Nanobody recognition of a GIY-YIG domain-containing protein

The surface covered by this nanobody is a stretch of exposed strand, with helices and a loop alongside, on a GIY-YIG domain-containing protein from Photobacterium. All structures and effects described here come from computation, and none from experiment.

Target sequence, possibly one domain of the protein: MSEQQSDLESSESSLNTEKLWYVYLIRTRSNSLYCGVTVDVERRFKQHQTGKQGAKSLKGKGPLTLAWSECIGNKRQAMQIEYRIKRLVKAKKEALIQGKWQVTSLLDSI

Starting nanobody: EVQLVESGGGVVQPGGSLRLSCVASRIDFSYHNFAWYRQTPGNQRDWLATIEPDGYANYADSVKGRFTVSRDNAKNTVYLQMNSLRPEDTALYYCRDVSLPYWGQGTLVTVSS

Residues are numbered sequentially along each chain, without an antibody numbering scheme. Initially, the binder's CDR3 runs along target residues L66 to E70, while CDR2 and the framework cover the region around target Q98. Every substitution is in the binder, and each trial is compared with the parent sequence, the best design so far.

The first trial, E52->L + V98->I + L100->F, is predicted to diminish binding. In the parent sequence, binder E52 forms a salt bridge with target R27, V98 rests on target W68, and L100 lies against target V41, E42 and L66. The variant trades that charge for a hydrocarbon and enlarges both CDR3 side chains, but cannot be placed reliably on the target, so its contacts are unknown.

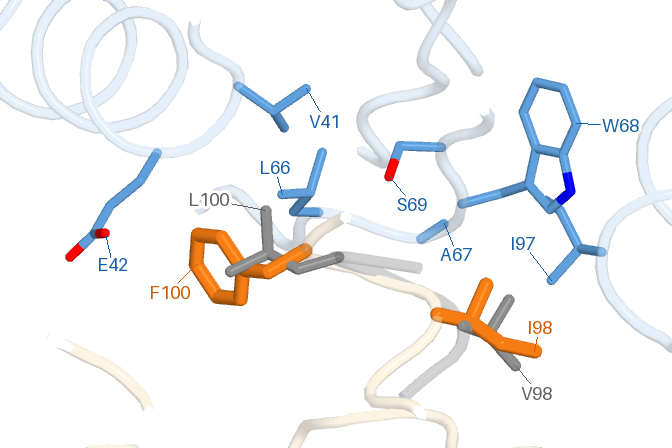
L100->F and V98->I near target V41, L66 and W68, with old side chains gray, new ones orange and target residues blue. These views use one predicted model apiece and draw its polar contacts as dashes; the text goes by what most predictions agree on, which may be fewer bonds.

With V98->I + L100->F alone, computed binding goes down sharply. Again no dependable complex emerges. Keeping binder E52 does not rescue the pair, which suggests that the difficulty lies in the added bulk facing target W68, V41 and L66.

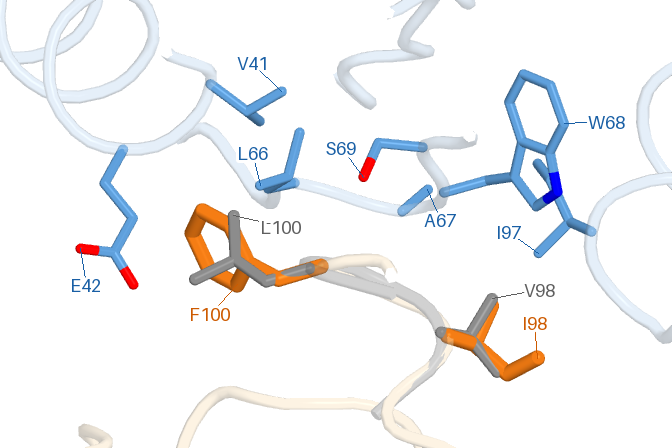
L100->F and V98->I beside target V41, E42, L66 and W68.

N33->S + N58->S gives a much poorer predicted binder. Binder N33 in CDR1 hydrogen-bonds to the backbone of target A67, and N58 in CDR2 leans on target Q98. Serine is also polar but shorter, and may fail to reach these partners, although the variant's position is too uncertain to tell.

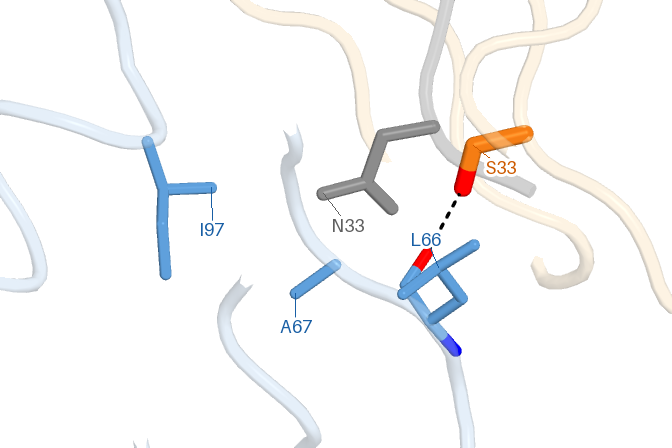
N33->S beside target L66, A67 and I97.

The trial V98->I + L100->F + P101->S is inferior by the score. Binder I98 keeps the contact with target W68 and the backbone bond to S69. F100 reaches target F45 but leaves V41, while S101 exchanges proline's contacts with target Y22, S69 and E70 for a hydrogen bond from its backbone to S69. The salt bridge between binder E52 and target R27 also disappears, so the losses may outweigh the gains.

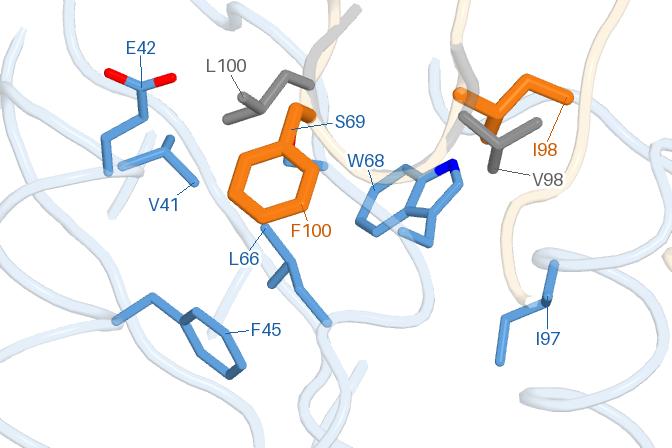
L100->F and V98->I with target V41, F45, L66 and W68.

P53->I + N58->S + L100->F is predicted to be severely damaging. Binder P53 in CDR2 normally sits against target T65, and the other substitutions alter the contacts at target Q98 and around V41. With no trustworthy arrangement to inspect, the cause stays open, though N58->S has now appeared in two heavy losses.

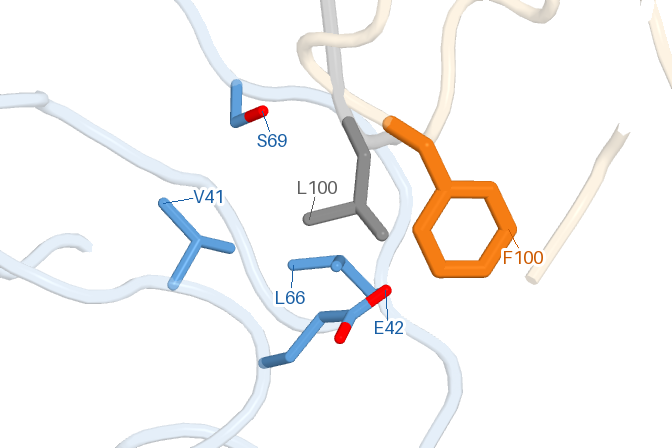
L100->F near target V41, E42 and L66.

Computed binding drops steeply for S99->T + P101->I. Binder S99 hydrogen-bonds with target L66 and S69, and P101 fits against target Y22, S69 and E70. Both replacements branch close to the backbone and could crowd this tight approach to the strand, but the model settles on no clear complex.

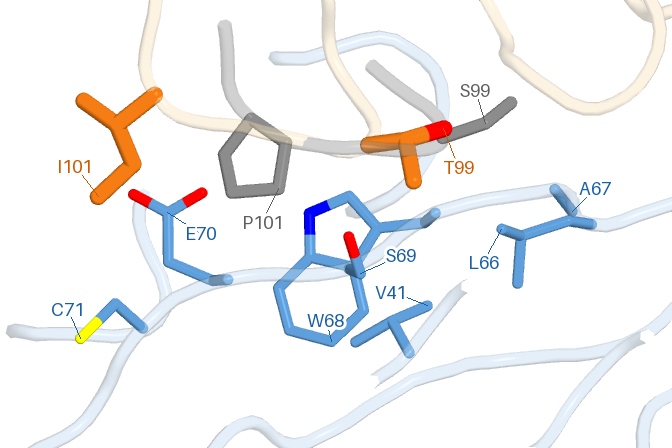
S99->T and P101->I along target L66 to C71.

N58->L + R96->Y is likewise far inferior by the score, and its placement is unresolved. Binder R96 in CDR3 forms a salt bridge with target E70, which a neutral tyrosine cannot reproduce. That is a plausible cause, though leucine also removes the polar amide beside target Q98.

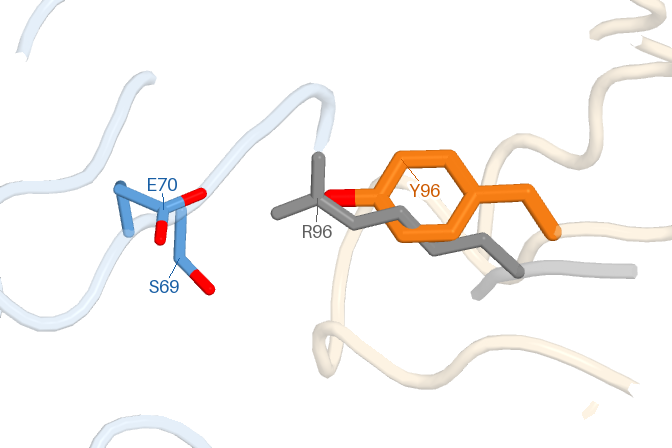
R96->Y beside target S69 and E70.

P53->I + L100->F + P101->S is predicted to boost binding greatly and becomes the parent sequence. Binder I53 maintains the contact with target T65. F100 holds all of leucine's partners, target V41, E42 and L66, and adds the aromatic F45. S101 only grazes the strand, binder Y102 gains a hydrogen bond to target E42, and binder N33 loses its close fit against target A67.

Fuller coverage of the hydrophobic patch may explain the gain, perhaps helped by a loop freed from proline. Yet L100->F has lost in every earlier combination, including one with P101->S, so the credit belongs to the set.

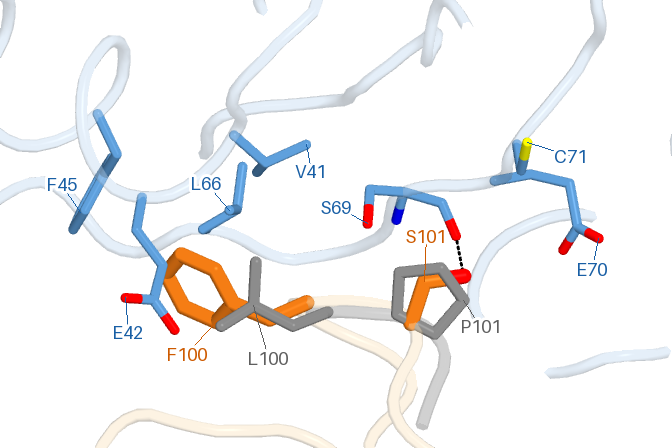
L100->F and P101->S among target V41, F45, L66, S69 and E70.

F34->W + E52->L is predicted to be advantageous, and both substitutions are carried forward. Binder position 34 has no persistent target contact with either side chain. L52 gives up the salt bridge to target R27 and only brushes I97 and Q98, but it also removes a negative charge near target E94. Relief of that repulsion may help, as might an indirect effect of tryptophan on the binder's shape, and the trial cannot separate them.

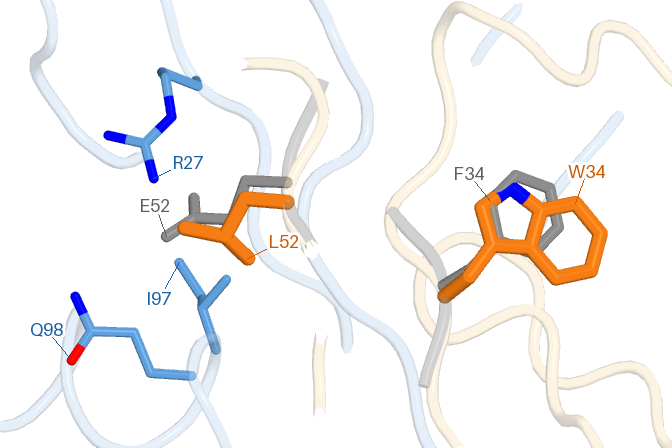
E52->L and F34->W with target R27, I97 and Q98.

N33->F + Y56->M + S101->N yields a far poorer predicted binder, with no well-defined complex. In the current parent sequence, binder S101 nestles against target Y22 and hydrogen-bonds with S69 and E70, an arrangement that the larger asparagine may not fit. Phenylalanine cannot make N33's side-chain bond to target A67, while binder Y56 has only a glancing contact with target Q98 to lose.

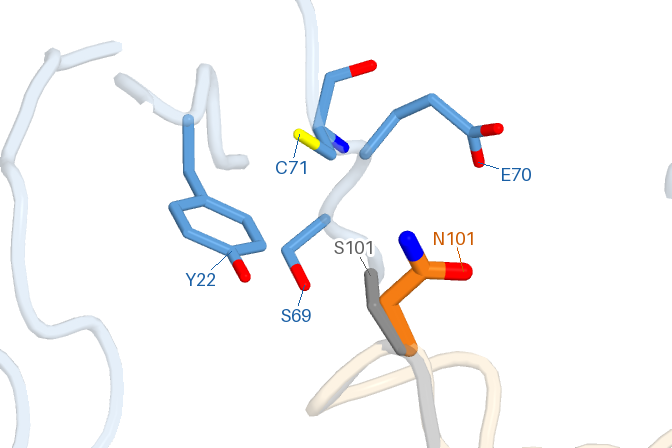
S101->N near target Y22, S69 and E70.

For N33->L + N58->H + F100->V, computed binding goes down a long way. Leucine removes the polar group facing target A67, histidine alters a faint contact with target Q98 and K100, and valine is probably too short to span target V41, F45 and L66. These are inferences from the parent sequence, since the variant has no secure position.

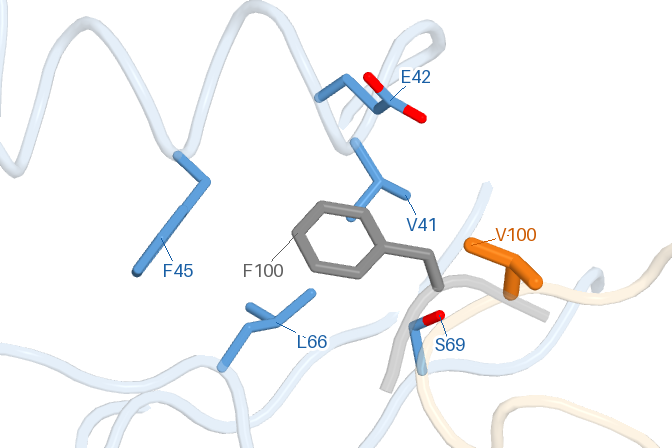
F100->V near target V41, F45 and L66, with the variant superimposed on the parent sequence's pose.

N33->W + V98->F is predicted to diminish binding greatly. Binder N33 and V98 both lie close to the target strand, bonding to the backbone at A67 and S69 respectively. Large rings could push the binder away from it, which would fit the absence of a convincing complex.

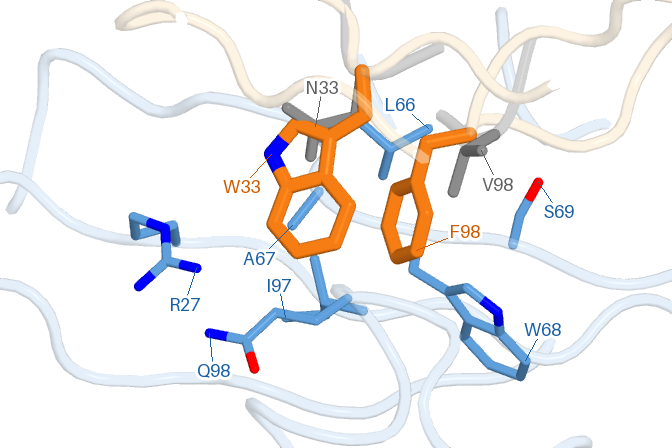
N33->W and V98->F near target A67, W68 and I97, with the variant superimposed on the parent sequence's pose.

Y56->G + F100->W + S101->P is markedly inferior by the score. Binder W100 touches the same residues as phenylalanine and G56 loses only a marginal contact, but P101, now against target Y22 and V41, forfeits serine's hydrogen bonds. The binder also loses the bonds from N33 to target A67 and from T50 to target Q98, along with the contact of I53 with target T65. New contacts at target Q98 and Q102 apparently fail to compensate.

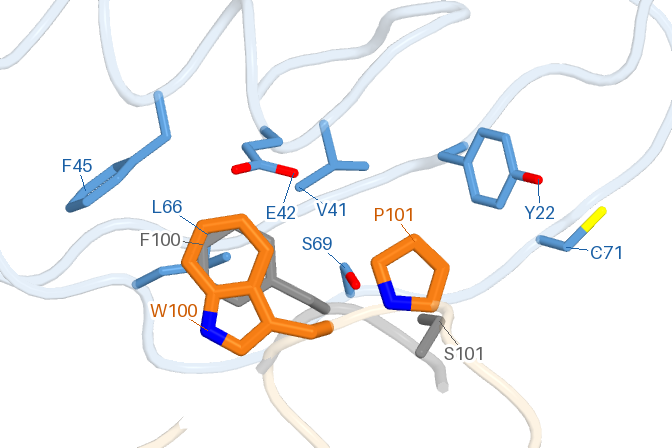
F100->W and S101->P with target Y22, V41, F45 and S69.

Y31->F + Y56->R + V98->L is predicted to be tolerated, with no clear gain, and the parent sequence stays. Binder L98 preserves both the contact with target W68 and the backbone bond to S69. F31 loses a faint contact with target L66, and R56 remains peripheral. Binder T50 loses its bond to target Q98, perhaps offset by closer contacts from binder W47, L52 and N58.

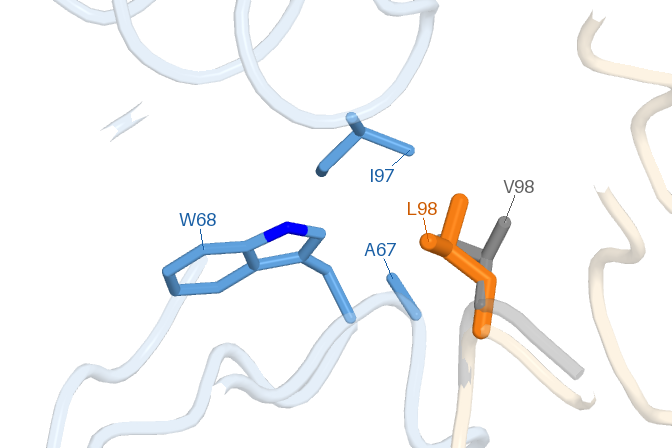
V98->L beside target A67, W68 and I97.

Computed binding is essentially unchanged by T50->S + I53->L + Y56->H, which is not retained. Binder S50 keeps the hydroxyl that bonds to the backbone of target Q98, and binder L52 picks up contact with Q98 as the smaller serine gives it up. L53 still meets target T65, and H56 stays at the margin. Each chemical role seems to be preserved.

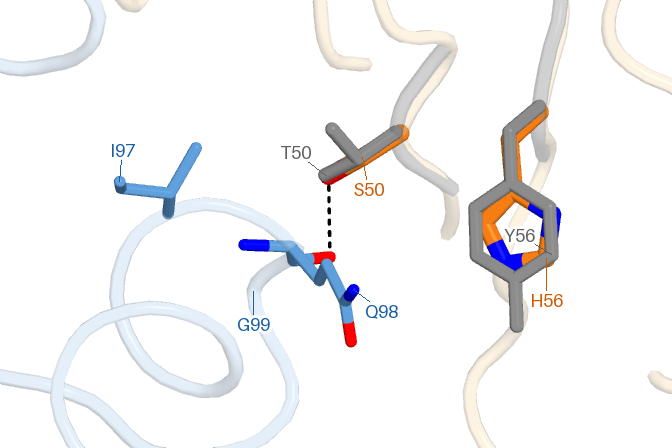
T50->S and Y56->H near target I97, Q98 and G99.

T50->S + F100->Y + Y102->E is predicted to be strongly damaging. Binder S50 keeps its hydrogen bond, as in the preceding trial, which points toward the CDR3 substitutions. Y100 loses target F45, possibly because its hydroxyl is ill suited to the hydrophobic patch. E102 abandons tyrosine's contact and hydrogen bond with target E42, whose like charge may repel it.

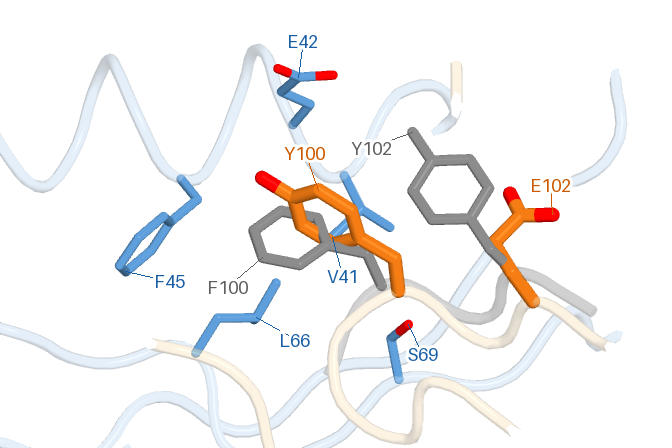
F100->Y and Y102->E with target V41, E42 and F45.

S99->K + F100->L makes a much poorer predicted binder that cannot be positioned with confidence. Lysine replaces the small hydroxyl bonded to the backbone of target L66 with a long, charged chain. Leucine restores the starting residue, which did not reach target F45, so both substitutions may contribute.

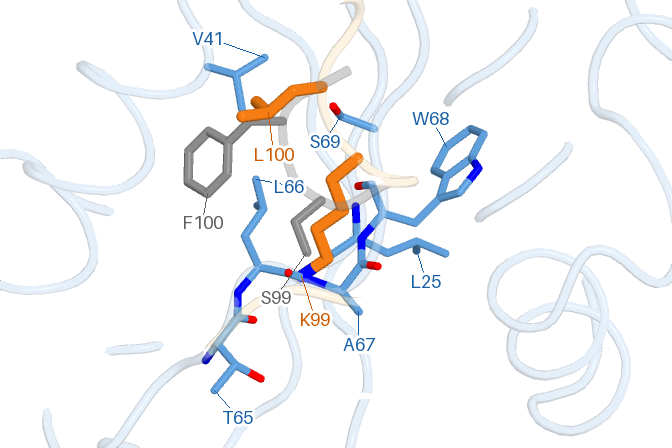
S99->K and F100->L near target V41, L66 and S69, with the variant superimposed on the parent sequence's pose.

With N33->H + S99->P + S101->T, computed binding falls heavily and the geometry becomes uncertain. Proline at binder position 99 has neither a hydroxyl nor a backbone NH to offer target L66 and S69. Histidine and threonine remain polar, but their extra bulk may disturb the bonds to target A67, S69 and E70.

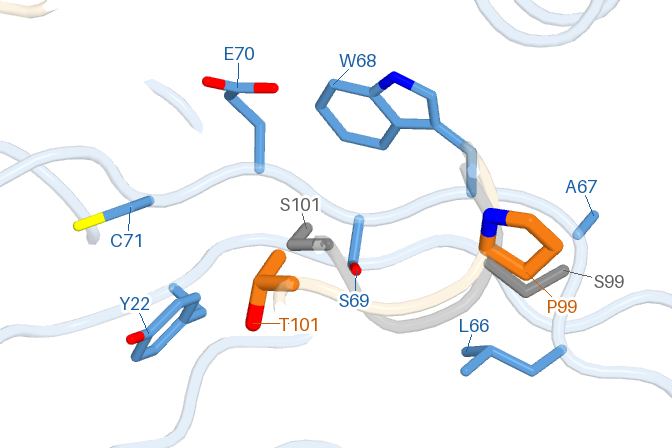
S99->P and S101->T along target L66 to C71 and Y22.

I53->P + N58->G + S101->P is far inferior by the score, and no reliable complex forms in the model. It restores both starting prolines and removes the binder side chain near target Q98 and K100. Losing S101's hydrogen bonds to target S69 and E70 is a likely factor, as in the earlier trial with S101->P, though neither trial isolates it.

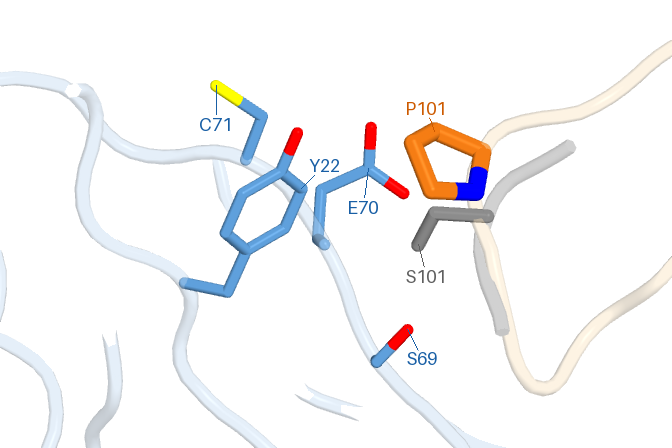
S101->P beside target Y22, S69 and E70.

The best design overall carries F34->W + E52->L + P53->I + L100->F + P101->S. It is a far better predicted binder than the starting nanobody, and its interface is modelled with confidence.

Final nanobody: EVQLVESGGGVVQPGGSLRLSCVASRIDFSYHNWAWYRQTPGNQRDWLATILIDGYANYADSVKGRFTVSRDNAKNTVYLQMNSLRPEDTALYYCRDVSFSYWGQGTLVTVSS

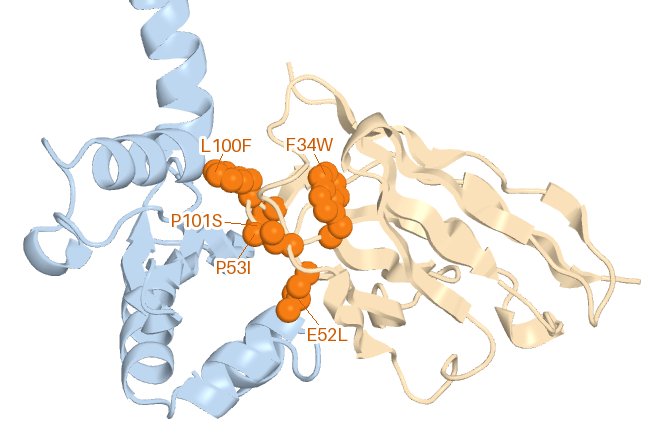
The final complex, with the target pale blue, the binder pale orange and side chains that differ from the start as orange spheres.

The predictions favor a binder whose CDR3 follows the target strand closely. Binder position 98 pairs with the backbone of target S69 and suits a moderate aliphatic side chain, valine or leucine, against W68. Small serines at binder positions 99 and 101 supply hydrogen bonds to target L66, S69 and E70. Between them, phenylalanine at 100 covers target V41, E42, F45 and L66, flanked by binder R96 pairing with target E70 and binder Y102 bonding to target E42.

Outside CDR3, the favored pattern has binder N33 bonded to target A67, an aliphatic residue at 53 against target T65, and a small hydroxyl at 50 facing target Q98. In the framework, binder W47 rests on target G99 and binder Y37 bonds to target Q102. Binder position 56 accepts varied side chains, and the salt bridge from position 52 appears dispensable.

Most of the evidence comes from combined substitutions, but it argues against replacing binder N33, N58 or R96, putting bulk or proline at 99 or 101, placing an aromatic ring at 98, exchanging the final design's phenylalanine at 100, or bringing a negative charge up to target E42.